# Mutating a minibinder against TsaE

The target was TsaE, a tRNA threonylcarbamoyladenosine biosynthesis protein from Cellvibrionales, or possibly one domain of it. Its binding site comprised an exposed strand edge, the neighboring N- and C-terminal helices, and the C-terminal tail.

Target sequence: MIIFGNLVGRILLDCRPEKAKKATLLFFEGDLGVGKTTICKGILNSSGYDGIVKSPTYNLVETYELASSRYHHFDFYRLGSPEELDYIGIRDYFQSGDICLVEWPDRGKGFLPAPDLCLKISAKRNGRELNIESKTQLGELCLNHLSIAKENQLGL

Starting 67-residue binder: ALRIRVILYENLSSSKSKKALILYLILLSLYNKLKNAPKNSKKYKIGKKKAKKIYKKIAKFFKIEVD

Computed backbone of the complex, before any changes:
Amino acid sequence: MIIFGNLVGRILLDCRPEKAKKATLLFFEGDLGVGKTTICKGILNSSGYDGIVKSPTYNLVETYELASSRYHHFDFYRLGSPEELDYIGIRDYFQSGDICLVEWPDRGKGFLPAPDLCLKISAKRNGRELNIESKTQLGELCLNHLSIAKENQLGL
Amino acid sequence: ALRIRVILYENLSSSKSKKALILYLILLSLYNKLKNAPKNSKKYKIGKKKAKKIYKKIAKFFKIEVD
Repeated sequence: MIIFGNLVGRILLDCRPEKAKKATLLFFEGDLGVGKTTICKGILNSSGYDGIVKSPTYNLVETYELASSRYHHFDFYRLGSPEELDYIGIRDYFQSGDICLVEWPDRGKGFLPAPDLCLKISAKRNGRELNIESKTQLGELCLNHLSIAKENQLGL
Repeated sequence: ALRIRVILYENLSSSKSKKALILYLILLSLYNKLKNAPKNSKKYKIGKKKAKKIYKKIAKFFKIEVD
């Protein structure tokens, strides 16, 4: 899980515009304990953060000021209603050039834009399955880079 | 819309997991170098053969499927 997070983090930094004017937005879906926070830790590790990463369940957001970029880690598990997102100024986060990692995005339905990547994580017998999708140009570029490992066509 | 499915195998040692990441980053770099190379060049043919060897090593750790 954390190694896959390292890979995703590297791809985000390679694919993002250097002077992004809107946030890069990732959604993490799946049951409690499936590995959402572990992938988020792996992404932060790819930008040099080696400290403790806990999901900000009560505070809703934890911000990481790293040399490569600023990260905002959200957890909406305890969100009482989507309107509470206005109190934290959620729209300002999306208008930043930062990277937003959102756990439990369904709790904020109606107040969140479309993500660049949506990672749906489920348990498998000997590991995890991730279904990853995007409808944005940036997200599709990232998924193309991830899909290289399957591609057997070196006419590329 | 683009979708992929990734299967992660859970019983990797720390050293094997780091090796898999390094191999994947090499593969990504190789792909980026080859995507614009002439397909009949020596650089492309050597790179394709190297990439096939790397794919076989990675397949023990990750499965990636594209819809």

All structures and binding outcomes here were computed, and none was measured experimentally. The binder's first strand paired with the target's strand, while its two helices met the target's helices and tail. Each variant was built on the running best, initially the starting design, and compared with it. Residues belong to the binder unless marked as the target's.

## 1. V6Q

V6, in the first strand, touched target F4 and made backbone hydrogen bonds with target L130. With glutamine there, predicted binding was weaker, and no reliable pose emerged. A polar amide probably suited this hydrophobic spot poorly.

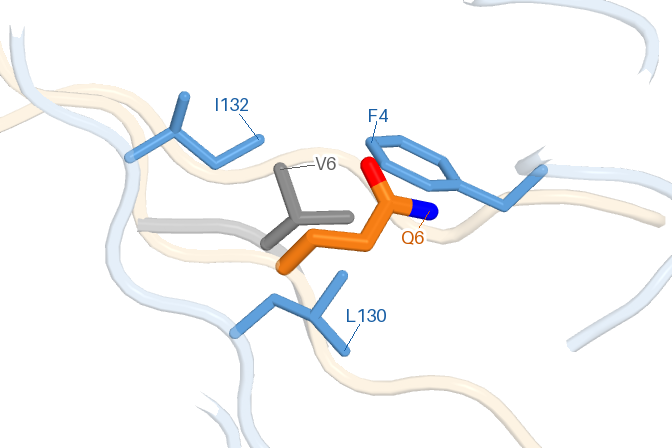
V6Q near target F4, L130 and I132, with the old side chain gray, the new one orange and target residues blue. Only one of the repeated predictions is pictured each time, with dashes for its possible hydrogen bonds; some don't hold up in repeat predictions, and the text doesn't count them.

## 2. I4V/K39R

Strand residue I4 paired with target I132 and packed against target I132, L143 and L146; loop residue K39 had no lasting contact. Predicted binding was essentially unchanged, and neither mutation was kept. Both were conservative, but the pose was too uncertain to interpret.

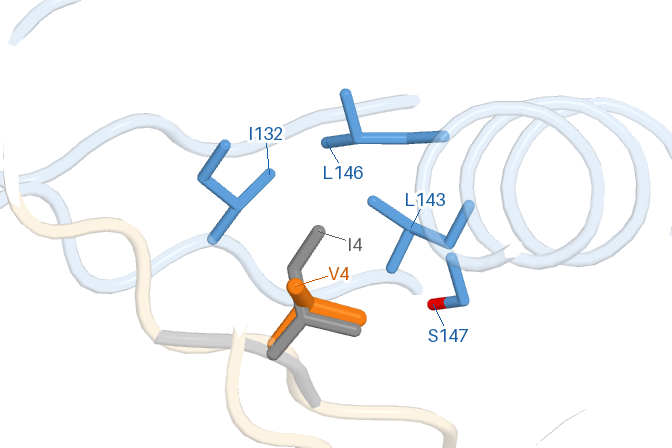
I4V beside target I132, L143, L146 and S147.

## 3. I4F

This mutation put an aromatic ring where I4 met target I132, L143 and L146. The variant scored below the running best and could not be placed confidently. The ring may have been too bulky for the space between the target's strand and helix.

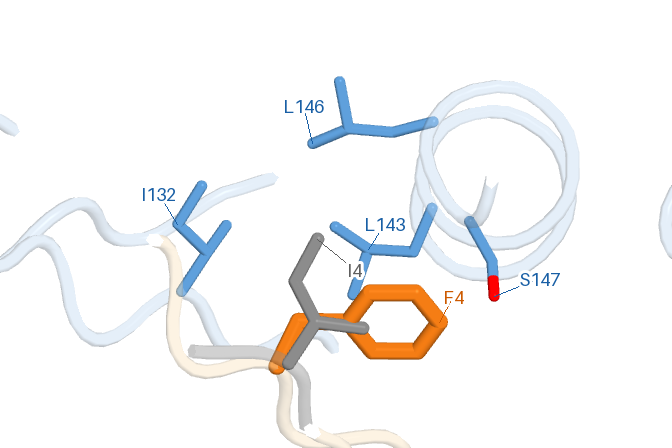
I4F among target I132, L143, L146 and S147.

## 4. L28H

L28, in the first helix, rested on target H145 and I148. Histidine left predicted binding about the same and was not retained. It hydrogen-bonded to target H145 and reached target D14 but left target I148, perhaps an even trade of hydrophobic for polar contact.

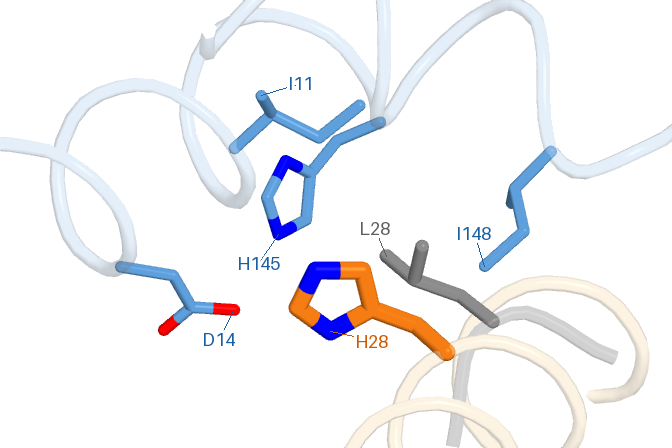
L28H with target I11, D14, H145 and I148.

## 5. L8V/L25F/Y55R

Strand residue L8 touched target M1, F4 and L130, and L25 in the first helix touched target R10. Y55, in the second helix, lay along target A149, K150 and E151, hydrogen-bonding to the backbone of the last.

Predicted binding was improved, and this became the running best. V8 kept leucine's contacts, F25 added target L7, and R55 hydrogen-bonded to the backbone of target L156 instead. Fuller hydrophobic packing by F25 may have helped, though no mutation was tested alone.

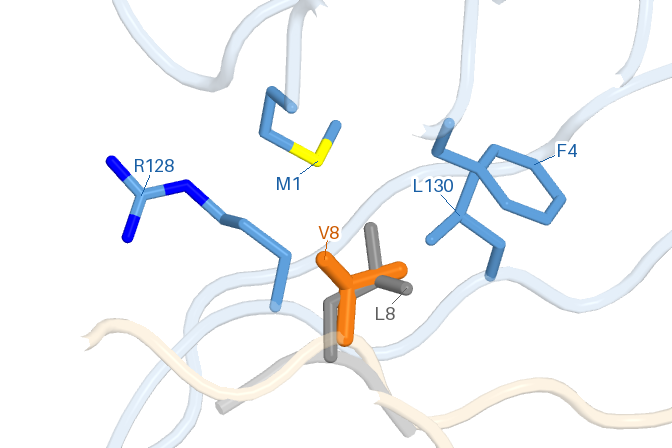
L8V near target M1, F4, R128 and L130.

## 6. V8D/F62I

V8 packed against target M1, F4 and L130, while F62, in the second strand, touched target L7. Predicted binding was reduced, with no trustworthy pose. A charge among hydrophobic side chains was a likely cost, but losing the ring at 62 could also have mattered.

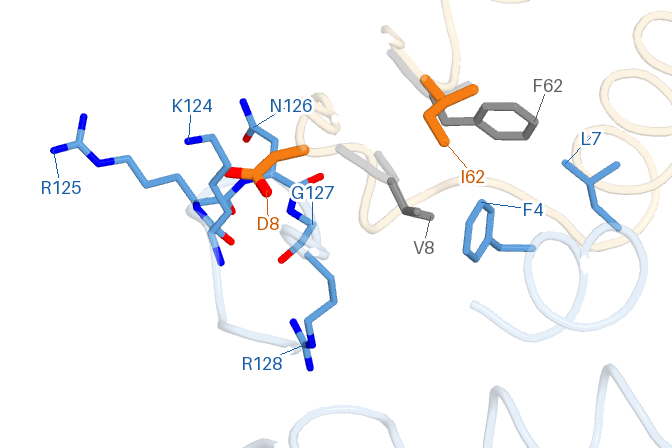
V8D/F62I laid onto the earlier design's pose, with target F4, L7 and K124 through R128.

## 7. L21Y/K48A

L21, in the first helix, contacted target N6 and L7; K48, in the second, contacted target L156. The variant scored level with the running best, which stayed. Both replacements kept those contacts, suggesting room for a ring at 21 and little need for lysine's charge at 48.

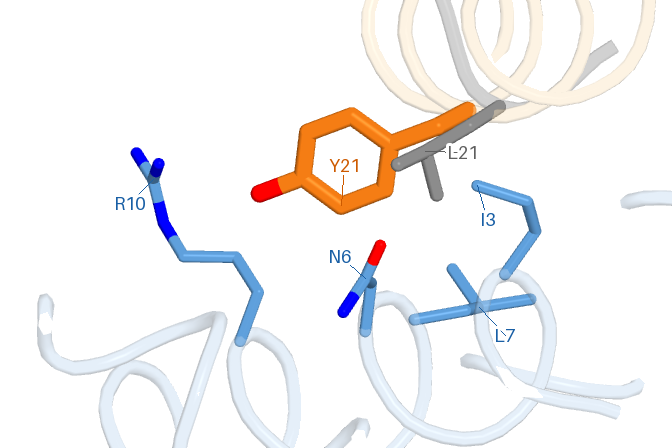
L21Y beside target I3, N6, L7 and R10.

## 8. L21V

Here the leucine facing target N6 and L7 was shortened. Predicted binding hardly moved, and leucine stayed. Valine reached both residues, so a smaller hydrophobic side chain apparently sufficed.

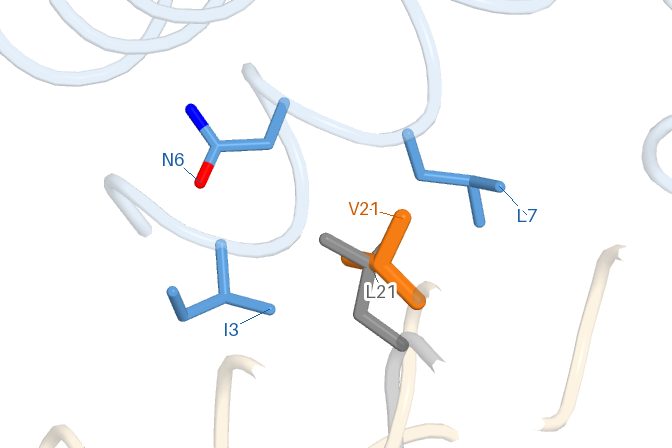
L21V beside target I3, N6 and L7.

## 9. Y31P/K48H

Y31, in the first helix, lay against target I148 and L154, and K48 against target L156. Predicted binding was unchanged, so neither mutation was adopted. P31 touched target L156, while H48 hydrogen-bonded to the backbone of target L154 and G155. Proline usually strains a helix, but the target's tail may have been adaptable enough to offer compensating contacts.

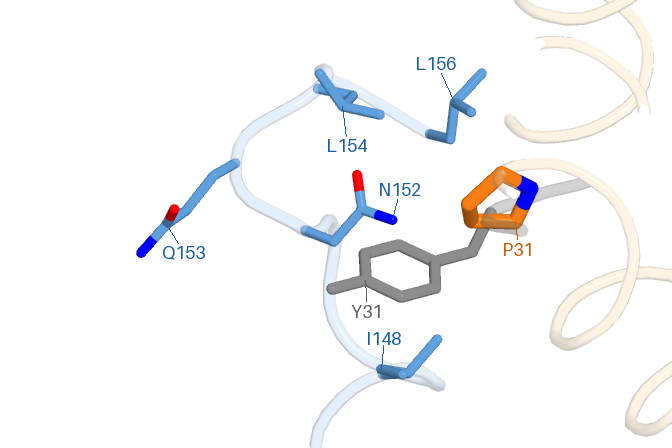
Y31P with target I148, N152, Q153, L154 and L156.

## 10. I22E/L28H

Both positions lay in the first helix, where I22 had no persistent target contact and L28 touched target H145 and I148. Predicted binding was much stronger, giving a new running best.

E22 formed a salt bridge with target R10. H28 hydrogen-bonded to target H145, this time keeping target I148, and Y24 also gained a hydrogen bond to target H145. The earlier neutral result for L28H hinted that the charge pair mattered, but the background had changed, and the mutations may have cooperated.

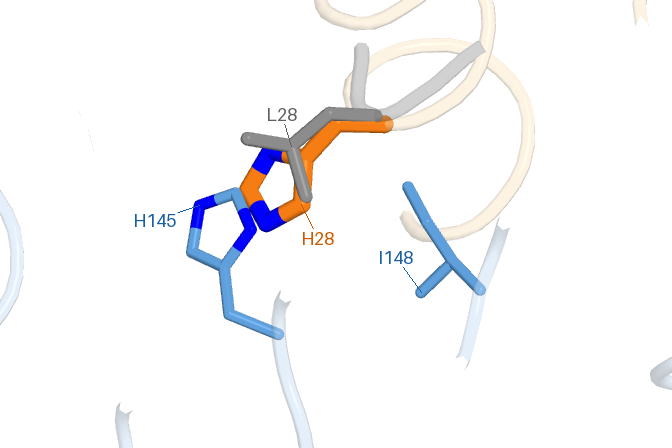
L28H against target H145 and I148.

## 11. L21A/K52L/F62H

By now L21 covered target I3, N6 and L7, and F62 covered target F4, L7 and A149. K52, in the second helix, made no steady contact. The variant scored far below the running best and lacked a dependable pose. Shrinking one hydrophobic residue and making another polar plausibly disrupted packing around target L7, though the individual effects were unresolved.

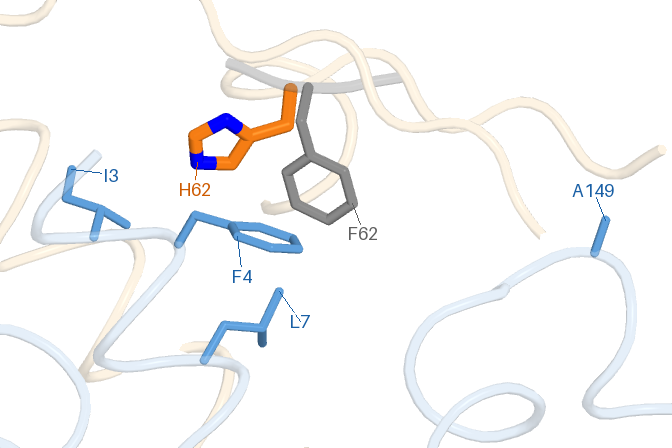
F62H near target I3, F4, L7 and A149.

## 12. L21G

This mutation removed the side chain lying on target I3, N6 and L7. Predicted binding was sharply reduced. G21 only grazed target I3, and F25 lost target L7. Since valine and tyrosine had been tolerated, the position seemed to need some nonpolar bulk; glycine may also have loosened the helix.

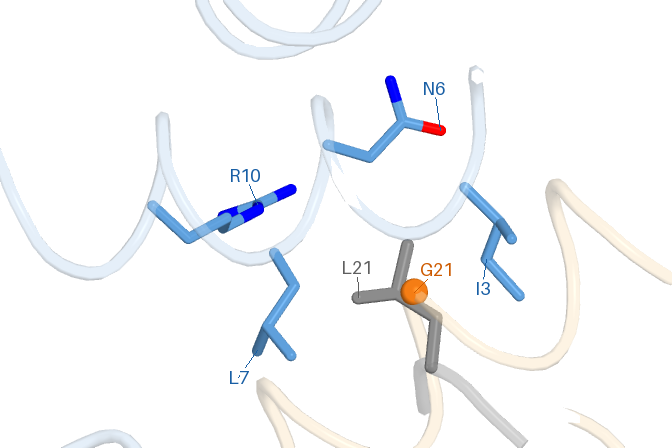
L21G with target I3, N6, L7 and R10.

## 13. R5K

Strand residue R5 lay against target E129. With lysine, predicted binding was about equal, and arginine was retained. K5 made the same contact, so either long, positive side chain seemed to suit this acidic neighbor.

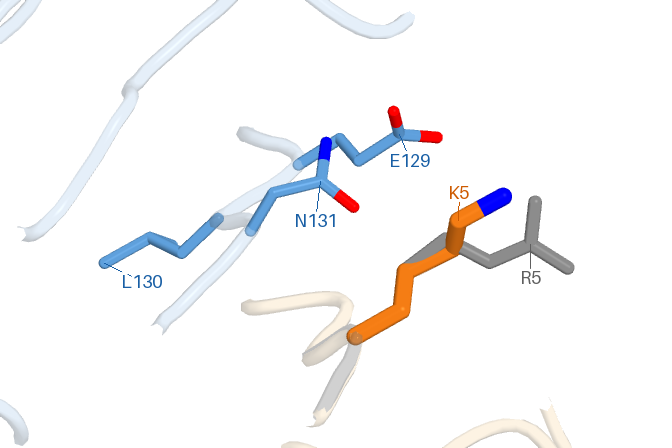
R5K beside target E129, L130 and N131.

## 14. Y24H

Y24, in the first helix, packed against target L7, I11, H145, L146, I148 and A149. It hydrogen-bonded to target H145 and to the backbone of target H145 and L146.

The variant scored above the running best and replaced it. H24 kept the hydrogen bonds to target H145 but gave up target I11, A149 and the bond to target L146; H28 also lost its hydrogen bond. Meanwhile F25 reached target I11 and L21 reached target R10. The smaller ring may have let its neighbors settle closer.

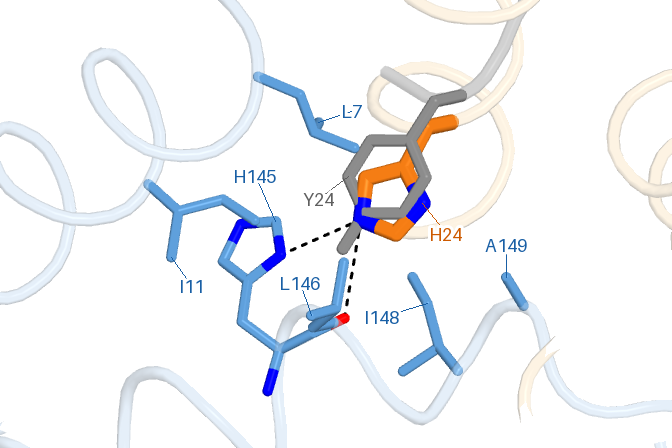
Y24H among target L7, I11, H145, L146, I148 and A149.

## 15. A1S/I4V/L21V

The backbone of N-terminal A1 hydrogen-bonded to target E140. I4 touched target L143 and L146, and L21 spanned target I3, N6, L7 and R10.

Predicted binding was weaker. S1 kept the bond and added target K135, but V4 lost target L146 and V21 lost target I3 and N6. Each valine had appeared in a neutral variant before; together, on this background, they may have thinned the packing too much.

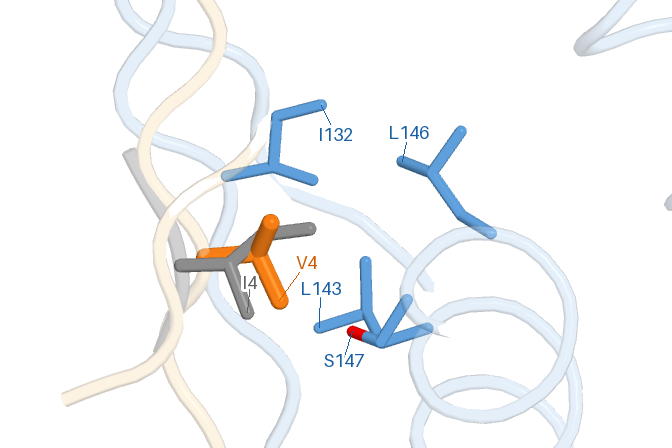
I4V near target I132, L143, L146 and S147.

## 16. V6F/F25Q/H28R

V6 touched target F4; F25 covered target L7, R10, I11 and H145; and H28 met target H145 and I148. Predicted binding was greatly reduced, and no confident pose was found. Crowding at 6, lost aromatic packing at 25 and a positive charge near target R10 were all possible causes.

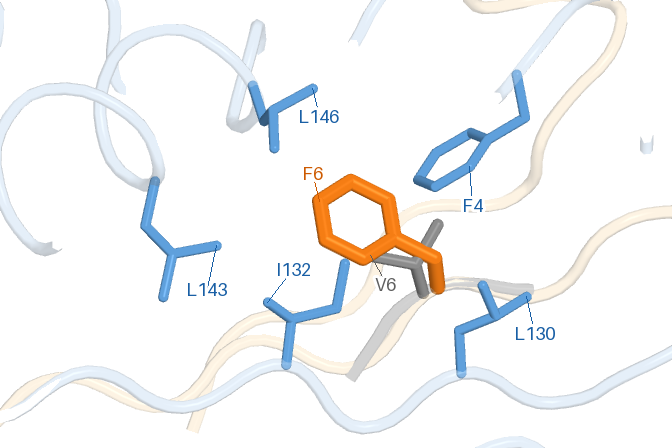
V6F with target F4, L130, I132, L143 and L146.

## 17. R55A

R55 touched target A149 and hydrogen-bonded to the backbone of target I148 and K150. The alanine variant scored below the running best. A55 met target N152 and Q153 but could not supply those bonds, suggesting that arginine had helped anchor the end of the target's helix.

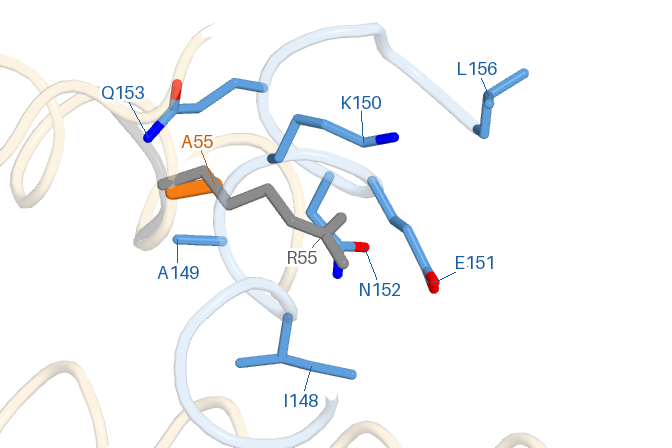
R55A with target I148 through Q153 and L156.

## 18. L2M/Y9F/E22Y

In the first strand, L2 paired with target S134 and touched target E140 and L143, while Y9 brushed target N126. E22 formed the salt bridge to target R10.

Predicted binding was far weaker. M2 kept leucine's contacts and added target N144, and F9 remained peripheral, but Y22 had no stable partner. The lost salt bridge was the likeliest cause, although it was not isolated and F25 and F61 also lost contacts.

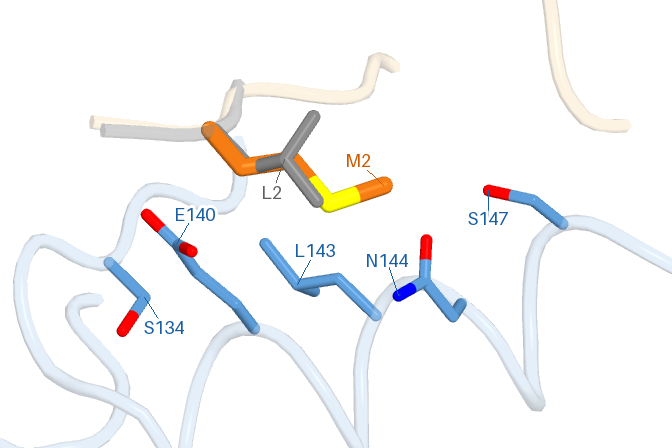
L2M beside target S134, E140, L143, N144 and S147.

## What the predictions favor

The best design was variant 14, carrying L8V/I22E/Y24H/L25F/L28H/Y55R. It scored far above the start, with a confidently modelled interface.

Final binder: ALRIRVIVYENLSSSKSKKALELHFILHSLYNKLKNAPKNSKKYKIGKKKAKKIRKKIAKFFKIEVD

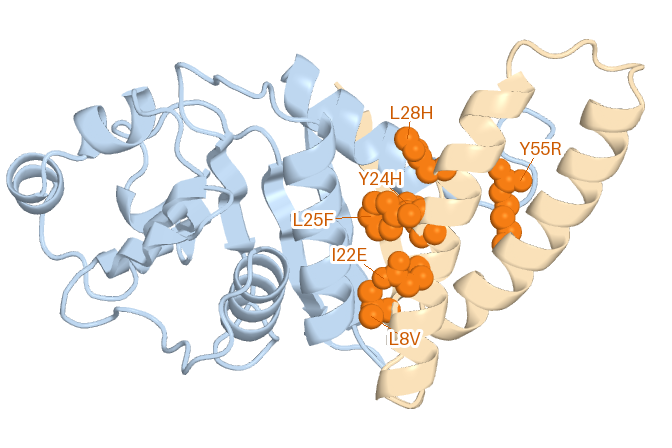
The final complex, with the target pale blue, the binder pale orange and side chains that differ from the start as orange spheres.

The predictions favored a binder strand paired along target N126 to S134, with aliphatic L2, I4, V6 and V8 facing the target's hydrophobic residues. Variants with phenylalanine at 4 or 6, glutamine at 6 or aspartate at 8 fared worse.

Against the target's N-terminal helix, they favored nonpolar bulk at 21, phenylalanine at 25 and 62, and glutamate at 22 opposite target R10, though support for the last three came only from combined mutations. Against the C-terminal helix, they favored histidine at 24, compact and able to bond to target H145, and arginine at 55 to reach the backbone. Histidine at 28 was compatible, and positions 5, 31 and 48 tolerated the replacements tried.

The changes to avoid were stripping the side chain from 21 or 55, trimming several hydrophobic contacts at once, and, probably, giving up the salt bridge to target R10.